# Fitting a minibinder to mycothiol acetyltransferase

How do you grip a surface where greasy side chains sit among charged ones and exposed backbone? That was the problem posed by this site on mycothiol acetyltransferase from Microbacteriaceae. Covering hydrophobic groups generally pays, but any polar group buried along with them needs a partner to replace its water.

Here is the target: MTASAAPQTLVIRIAMADDYDLAGQVTEEAYSSSYSELSPAYLRSLRDVATRVESGDVWVAEDAAGAIIGTVWVPRPGERLSELALEGELDFRQLAVAPSARGRGIGEALTRHVIALAVERGIERVVMNSGPEMVGAHALYAKLGFRRLPEREHRIEVEPGRFLDLLAFGLDL

And here is the starting binder, 74 residues long: MARSREEVIARFVERHPERREELEAFLERYRGTGNVEEIKRGVRRFLAGVPDPEAAKALYRALLARLLQFSFFA

Predicted complex (target, then binder):
């Protein structure tokens, strides 16, 4: 088992138009390679970064070679991405790490970035929903101090007759 | 009148130069800490001697945000 290398240079920045196709590919690849319960329509939507930037900021993680290896969707100040976020809360969605870049702390770096944005904006709690198969993300959230919010969890129908229990997590700031 | 976290930290050191070394040691001790609740407790302990509630609140946010963003630059 190879130990992790020395700390790597990583740039986290807002996606520009030239990044949208690559960020979308990373998102779709990360989700389709890891999760079996997502609908085809949802998987297709993951590539559409251009639509997402109309109602939020898409942040990308860029390595030293300039490759986009991770992404996350975050609301602009005063806005929310979904009805999950209540007053004083900030949600985020579609945290993704390229399969080739897994195990290098990229998901943690992106999540810490979102938390820092929330802190600077005076947010009281960071929240998100997560699918039941997203066990790697659940482990990351627990490591960072997020807790389950059972009162925010609900069941959704992803296709006729097929249901998915959405988990919810929160971190008080 | 929001100040950047760098400005907030700089103002703290200007007003409390005797705590500069303590601040530097605090930041180094918590560099790379993963659990946010541990970071929050550390920041609150560091701020225990800050008398102005608004200055303490601003510094809380500045220090917490700074420590959250150190993970890939250390």
């Amino acid at each position: 088992m190879t130990a992790s290398a020395a700390p790597q240079t990583l740039v986290i920045r807002i996606a520009m138009a030239d990044d949208y196709d690559l960020a979308g590919q990373v998102t779709e690849e990360a989700y389709s390679s890891s999760y079996s319960e997502l609908s085809p329509a949802y998987l297709r939507s993951l590539r559409d970064v251009a639509t997402r930037v109309e109602s939020g900021d898409v942040w990308v993680a860029e390595d030293a070679a300039g490759a986009i290896i991770g992404t996350v969707w975050v609301p602009r100040p005063g806005e929310r991405l979904s009805e999950l976020a209540l007053e004083g809360e900030l949600d985020f969605r579609q945290l993704a790490v390229a399969p080739s870049a897994r195990g290098r702390g990229i998901g943690e770096a992106l999540t810490r970035h979102v938390i820092a944005l929330a802190v600077e904006r005076g947010i009281e709690r960071v929240v998100m929903n997560s699918g039941p198969e997203m066990v790697g993300a659940h482990a990351l959230y627990a490591k960072l101090g997020f807790r389950r919010l059972p009162e925010r969890e609900h069941r959704i129908e992803v296709e006729p007759g097929r249901f998915l229990d959405l988990l919810a997590f929160g971190l008080d700031l | 009148m929001a100040r950047s976290r760098e400005e907030v930290i700089a103002r703290f050191v200007e007003r409390h130069p005797e705590r500069r070394e303590e601040l530097e040691a605090f930041l180094e001790r918590y560099r790379g800490t993963g659990n946010v609740e541990e970071i929050k407790r550390g920041v609150r302990r560091f701020l225990a001697g800050v008398p102005d509630p608004e200055a303490a609140k601003a510094l809380y946010r500045a220090l917490l945000a700074r420590l959250l963003q150190f993970s890939f630059f250390a």

All the structures and binding effects that follow were computed, not measured in a laboratory.

At the start, the binder's fourth helix lay against the target helix running through Arg112, Ile115, Ala116, Val119 and Glu120. Its third helix met target Leu144 and the stretch from Leu171 to Leu173. Each trial made one mutation in the parent, meaning the best binder up to that point.

## Glutamate 37 to leucine

With glutamate 37 changed to leucine, the binder's predicted hold on the target was about the same. From the third helix, the glutamate had only grazed target Leu171 and Asp172. Leucine also brushed target Leu144 and Gly145 but settled against nothing, and the parent was kept.

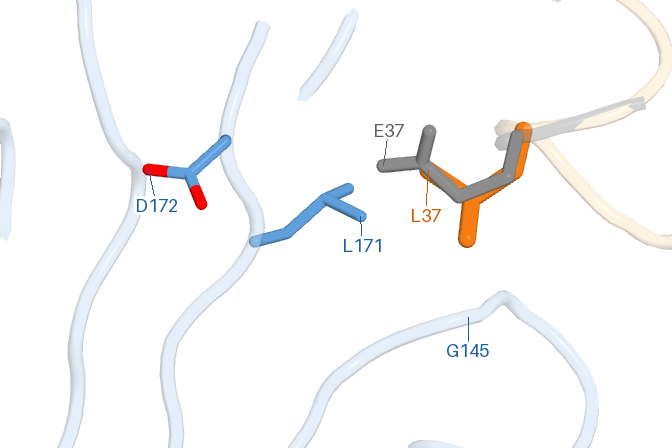
Glutamate 37 to leucine, with the old side chain in gray, the new one in orange, and target Gly145, Leu171 and Asp172 in blue. These views use one predicted model apiece and draw its polar contacts as dashes; a bond that most other predictions lack is treated as absent in the text.

## Leucine 68 to lysine

When leucine 68 became lysine, the computed affinity moved sharply downward. This fourth-helix leucine had rested on target Ile115 and Ala116 while its backbone hydrogen-bonded to target Arg112. The lysine variant could not be placed reliably and was dropped. Burying a charge on that nonpolar patch was probably too costly.

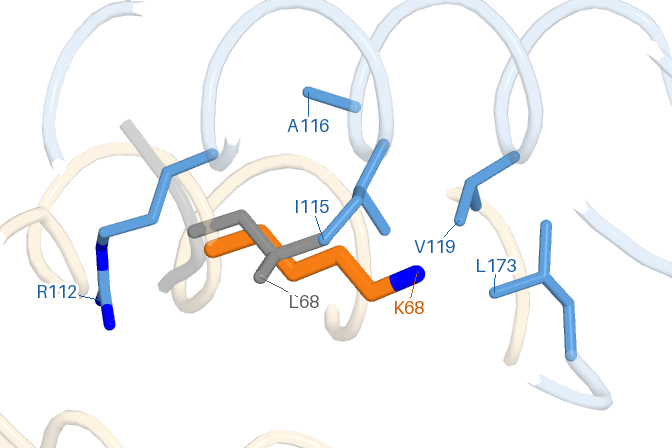
Leucine 68 to lysine, laid onto the parent's pose, with target Arg112, Ile115, Ala116 and Val119.

## Lysine 40 to glutamate

Next came lysine 40 to glutamate, whose modelled binding was far weaker than the parent's. The lysine had reached from the third helix to lie against target Leu173 and hydrogen-bond to the backbone of target Asp172. Glutamate cannot donate that bond and may have been repelled by the aspartate. No dependable pose emerged, and the parent stayed.

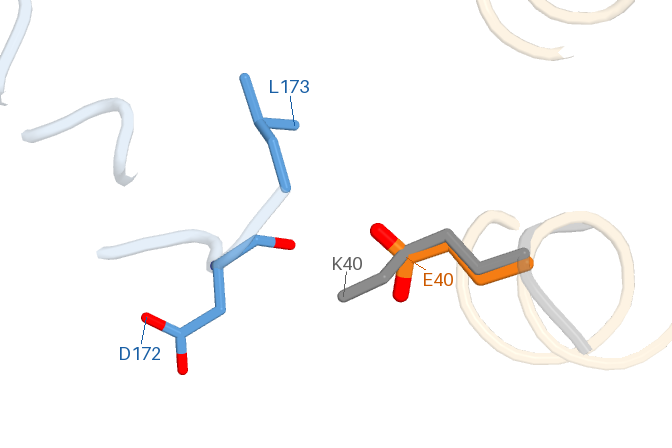
Lysine 40 to glutamate, laid onto the parent's pose, with target Asp172 and Leu173.

## Asparagine 35 to valine

Asparagine 35 to valine was expected to lower affinity greatly. This loop residue had only skimmed target Ala142 through Gly145, so its contacts hardly explain why the variant lacked a convincing pose. Perhaps the loop needed a backbone shape that asparagine adopts more easily. The mutation was discarded.

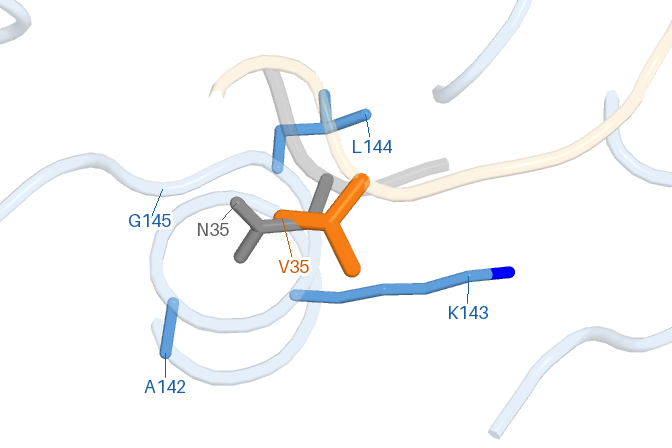
Asparagine 35 to valine, with target Ala142, Lys143, Leu144 and Gly145.

## Alanine 65 to histidine

Judged against the parent, alanine 65 to histidine diminished predicted binding. The alanine, on the fourth helix, had sat against target Glu120, whereas histidine left the binder's placement uncertain. There may have been too little room for a ring, and alanine was retained.

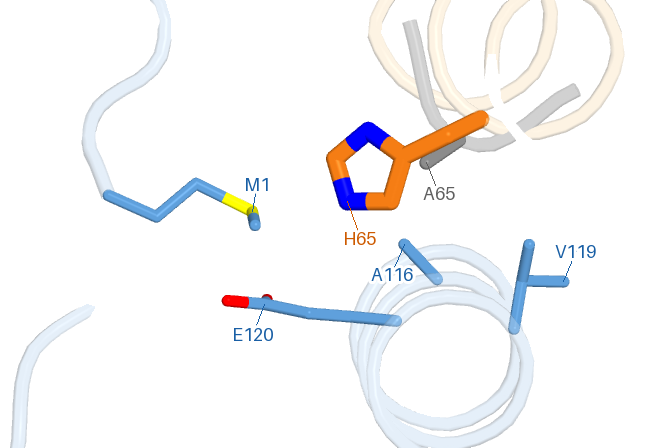
Alanine 65 to histidine, with target Ala116, Val119 and Glu120.

## Phenylalanine 73 to serine

The phenylalanine 73 to serine variant was predicted to gain affinity. In the binder's tail, phenylalanine had found no lasting partner, and serine only brushed target Ser4 and Ala5. Those contacts explain little, though shedding an unused hydrophobic ring may have helped. This variant became the parent.

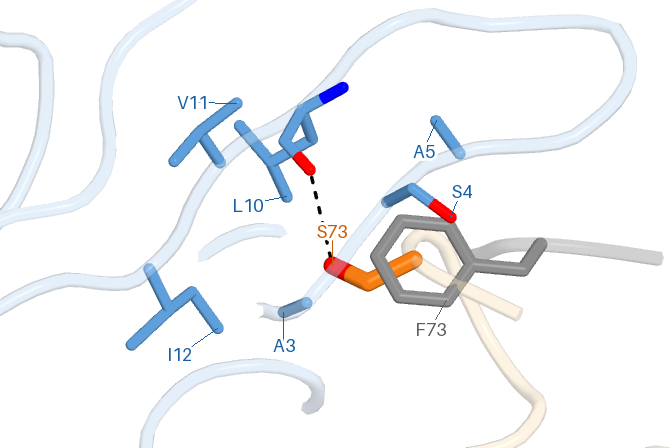
Phenylalanine 73 to serine, with target Ala3 through Ala5 and Leu10 through Ile12.

## Glycine 34 to alanine

In the glycine 34 to alanine variant, the modelled hold on the target was stronger. The loop glycine had lightly touched target Glu108, Arg112, Lys143 and Leu144. Alanine nestled against that lysine, and elsewhere binder Tyr60 met target Leu173. The added methyl plausibly supplied packing while steadying the loop. It was carried forward alongside Ser73.

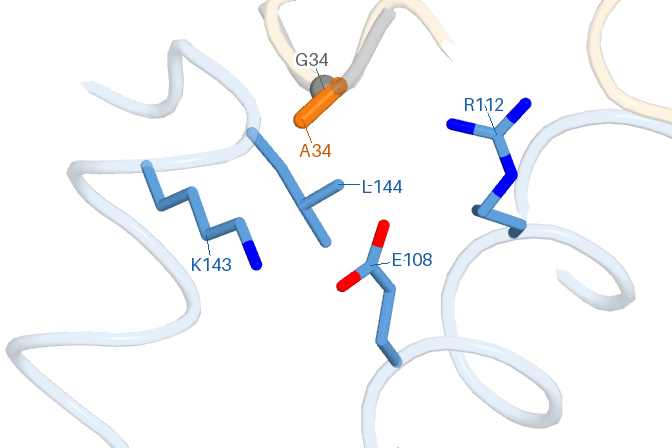
Glycine 34 to alanine, with target Glu108, Arg112, Lys143 and Leu144.

## Leucine 68 to threonine

With leucine 68 changed to threonine, predicted affinity moved downward. Leucine had covered target Ile115 and Ala116, and of that pair threonine kept only Ile115. Its backbone bonded to target Arg112, and binder Ala65 picked up target Val119, but these apparently could not make up for a shorter, more polar side chain. Leucine stayed.

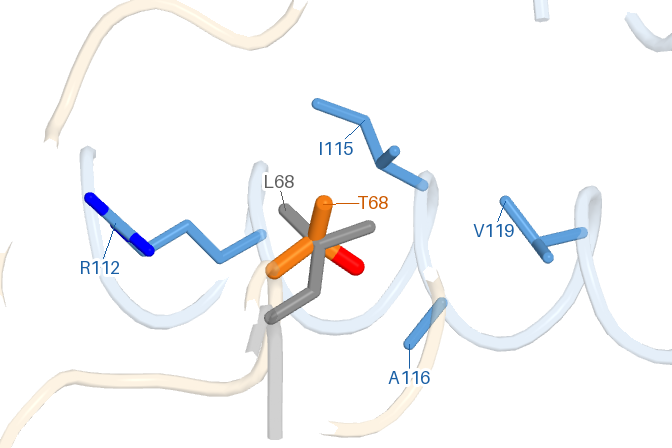
Leucine 68 to threonine, with target Arg112, Ile115, Ala116 and Val119.

## Leucine 68 to tryptophan

Then it was the turn of leucine 68 to tryptophan, and its computed binding was far weaker than the parent's. The ring kept leucine's partners and added target Arg112 and Leu144. Binder Asn35 also gained a hydrogen bond to the backbone of target Lys143, and binder Phe72 met target His113.

But notice the price. Binder Arg61 and Ala65 came away from target Val119 and Glu120, respectively, and binder Leu67 lost its backbone bond to target Arg112. The bulky ring seems to have levered the helix out of position, and it was not kept.

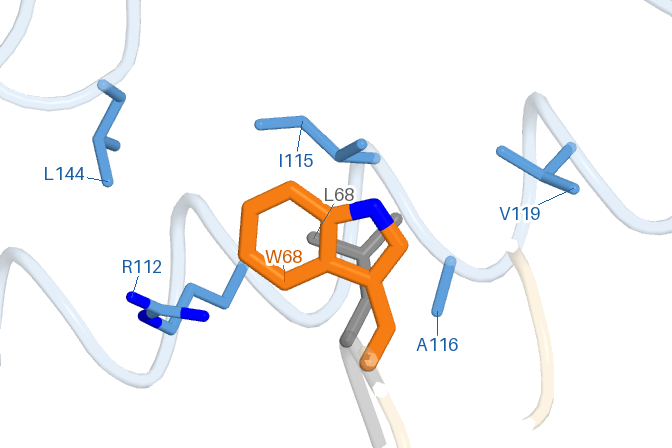
Leucine 68 to tryptophan, with target Arg112, Ile115, Ala116, Val119 and Leu144.

## Asparagine 35 to serine

Asparagine 35 to serine was expected to lower affinity steeply. Of the asparagine's faint contacts, serine retained target Lys143 and Leu144, while binder Tyr60 left target Leu173. These changes seem too modest to explain the loss. Since both a small polar residue and valine fared badly, I would infer that the loop depended on asparagine's particular geometry. The parent stood.

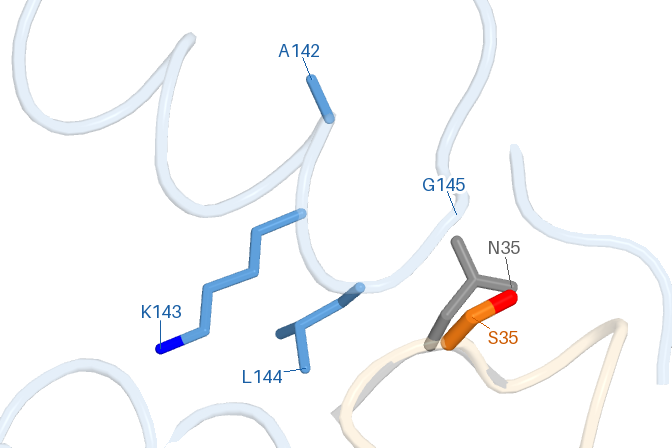
Asparagine 35 to serine, with target Ala142 through Gly145.

## Phenylalanine 72 to arginine

Compared with the parent, phenylalanine 72 to arginine brought no real change in predicted binding. In the parent this tail residue merely grazed target Thr9, and arginine found no consistent partner. Binder Phe70 came to rest on target Arg112, while binder Tyr60 lost target Leu173. The mutation was not adopted.

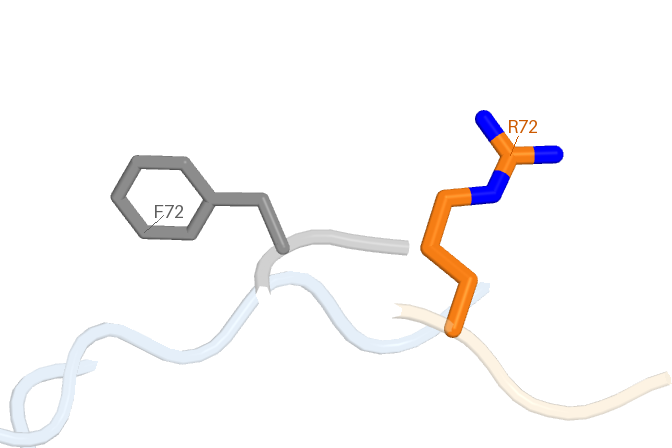
Phenylalanine 72 to arginine, with the parent laid onto the new pose and no target residue close enough to draw.

## Leucine 67 to phenylalanine

The leucine 67 to phenylalanine variant was predicted to lose affinity. Either residue bonded to target Arg112 through the fourth helix's backbone, but the arginine's other partners changed: binder Ser71 gained a hydrogen bond, and binder Thr33 lost its backbone bond. The ring may have disturbed the fit between helix and loop, and leucine was kept.

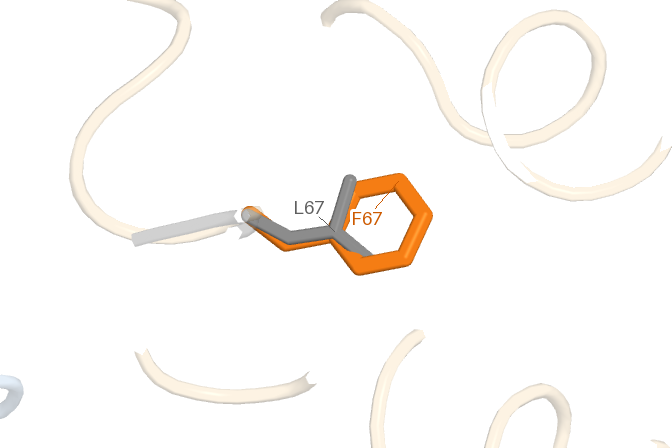
Leucine 67 to phenylalanine, with no target residue near enough to draw.

## Arginine 5 to phenylalanine

In the arginine 5 to phenylalanine variant, the computed hold was essentially unchanged. The first helix gave up its salt bridge to target Glu120, phenylalanine made no lasting contact, and binder Tyr60 slipped off target Leu173. Salt bridges exposed to water often contribute little, which may have been true here. The parent remained.

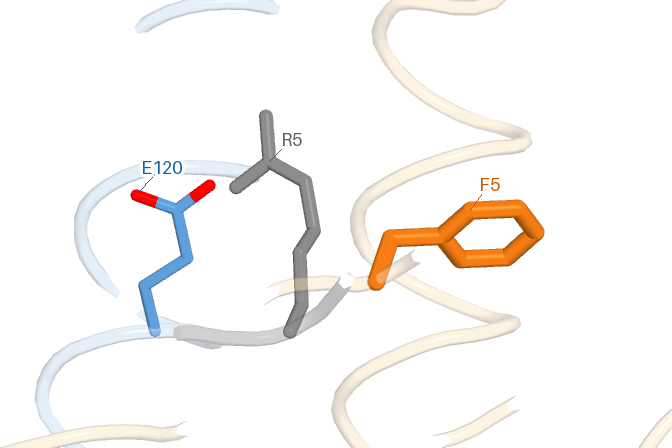
Arginine 5 to phenylalanine, with target Glu120.

## Glutamine 69 to valine

When glutamine 69 became valine, predicted affinity moved upward. This fourth-helix glutamine had no persistent contact in the parent, and valine only just reached target Ala116. A compact nonpolar group may have suited the edge of that patch, though the evidence is thin. Binder Tyr60 again lost target Leu173, suggesting that contact was dispensable. Val69 joined Ala34 and Ser73 in the parent.

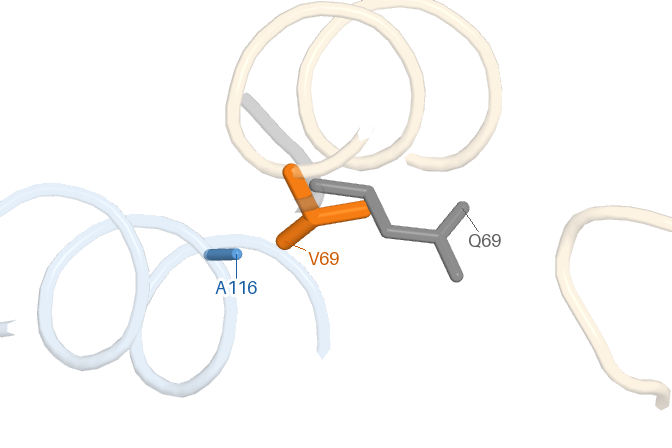
Glutamine 69 to valine, with target Ala116.

## Phenylalanine 72 to aspartate

For phenylalanine 72 to aspartate, modelled binding was on par with the parent's. The ring had now been lying against target Ala109, and aspartate held on to nothing, so that packing was apparently worth little. The mutation was left behind.

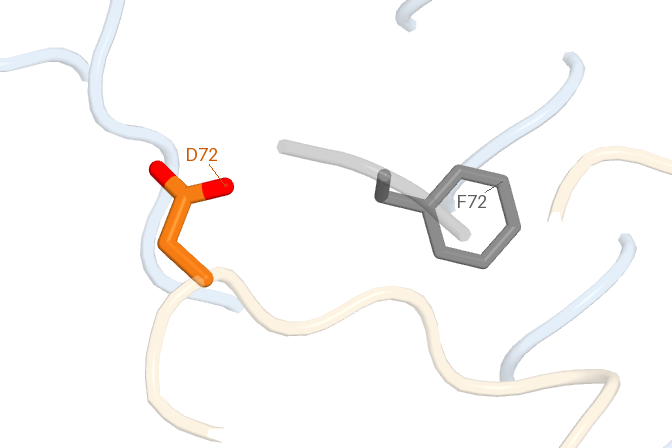
Phenylalanine 72 to aspartate, with the parent laid onto the new pose and no target residue close enough to draw.

## Alanine 74 to tyrosine

Alanine 74 to tyrosine was expected to leave affinity about where it was. The terminal alanine had no stable contact, whereas tyrosine lay against target Leu10, Arg104, Gly105 and Ile106. Perhaps the cost of pinning down a mobile tail cancelled the benefit. Alanine stayed.

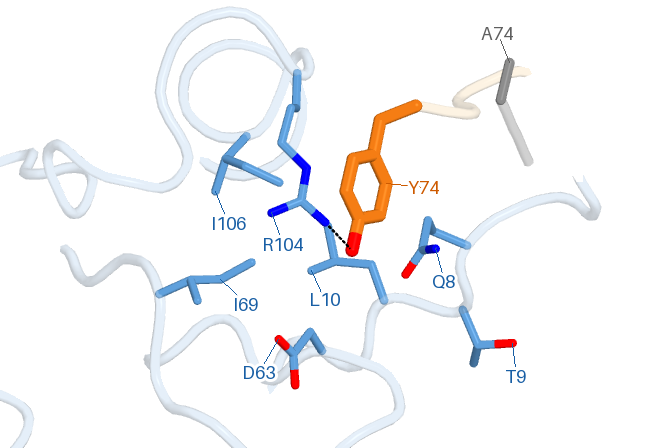
Alanine 74 to tyrosine, with target residues including Leu10, Arg104 and Ile106.

## What this target asks of a binder

The best design combined phenylalanine 73 to serine, glycine 34 to alanine and glutamine 69 to valine. It was predicted to bind far better than the starting design, with a confidently modelled interface.

Here is its sequence: MARSREEVIARFVERHPERREELEAFLERYRGTANVEEIKRGVRRFLAGVPDPEAAKALYRALLARLLVFSFSA

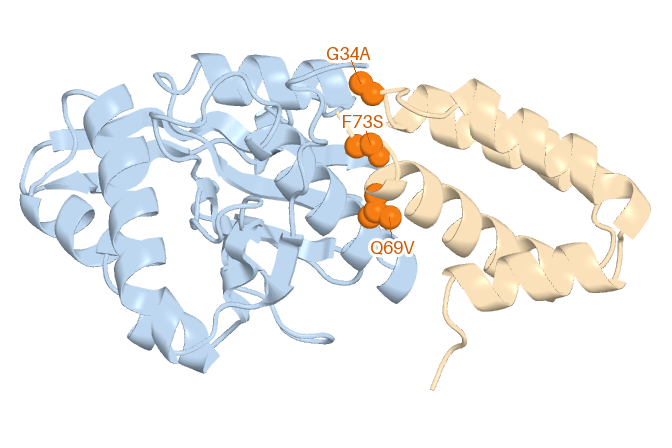
The final complex, with the target in pale blue, the binder in pale orange and the side chains that differ from the start as orange spheres.

So what should you take away? The predictions favored a closely fitted fourth helix, with binder Leu68 on target Ile115 and Ala116, a small Ala65 against target Ala116 and Glu120, and valine at position 69. Binder Arg61 and Leu64 covered target Val119, although neither was varied.

Polar groups found partners around that core. Target Arg112 bonded to binder Ser71 and the backbones of binder Thr33, Leu67 and Leu68. Binder Val36 paired backbones with target Leu144, and binder Lys40 donated a hydrogen bond to the backbone of target Asp172. In the binder's loop, the models preferred alanine at 34 and asparagine at 35.

The predictions argued against charge, a short polar group or great bulk at binder position 68, rings at 65 and 67, an acid at 40, and replacing Asn35. They were largely indifferent to the mutations at 5, 72 and 74, and preferred serine to phenylalanine at 73. On this surface, they favored modest side chains that fitted over large ones that simply touched more of the target.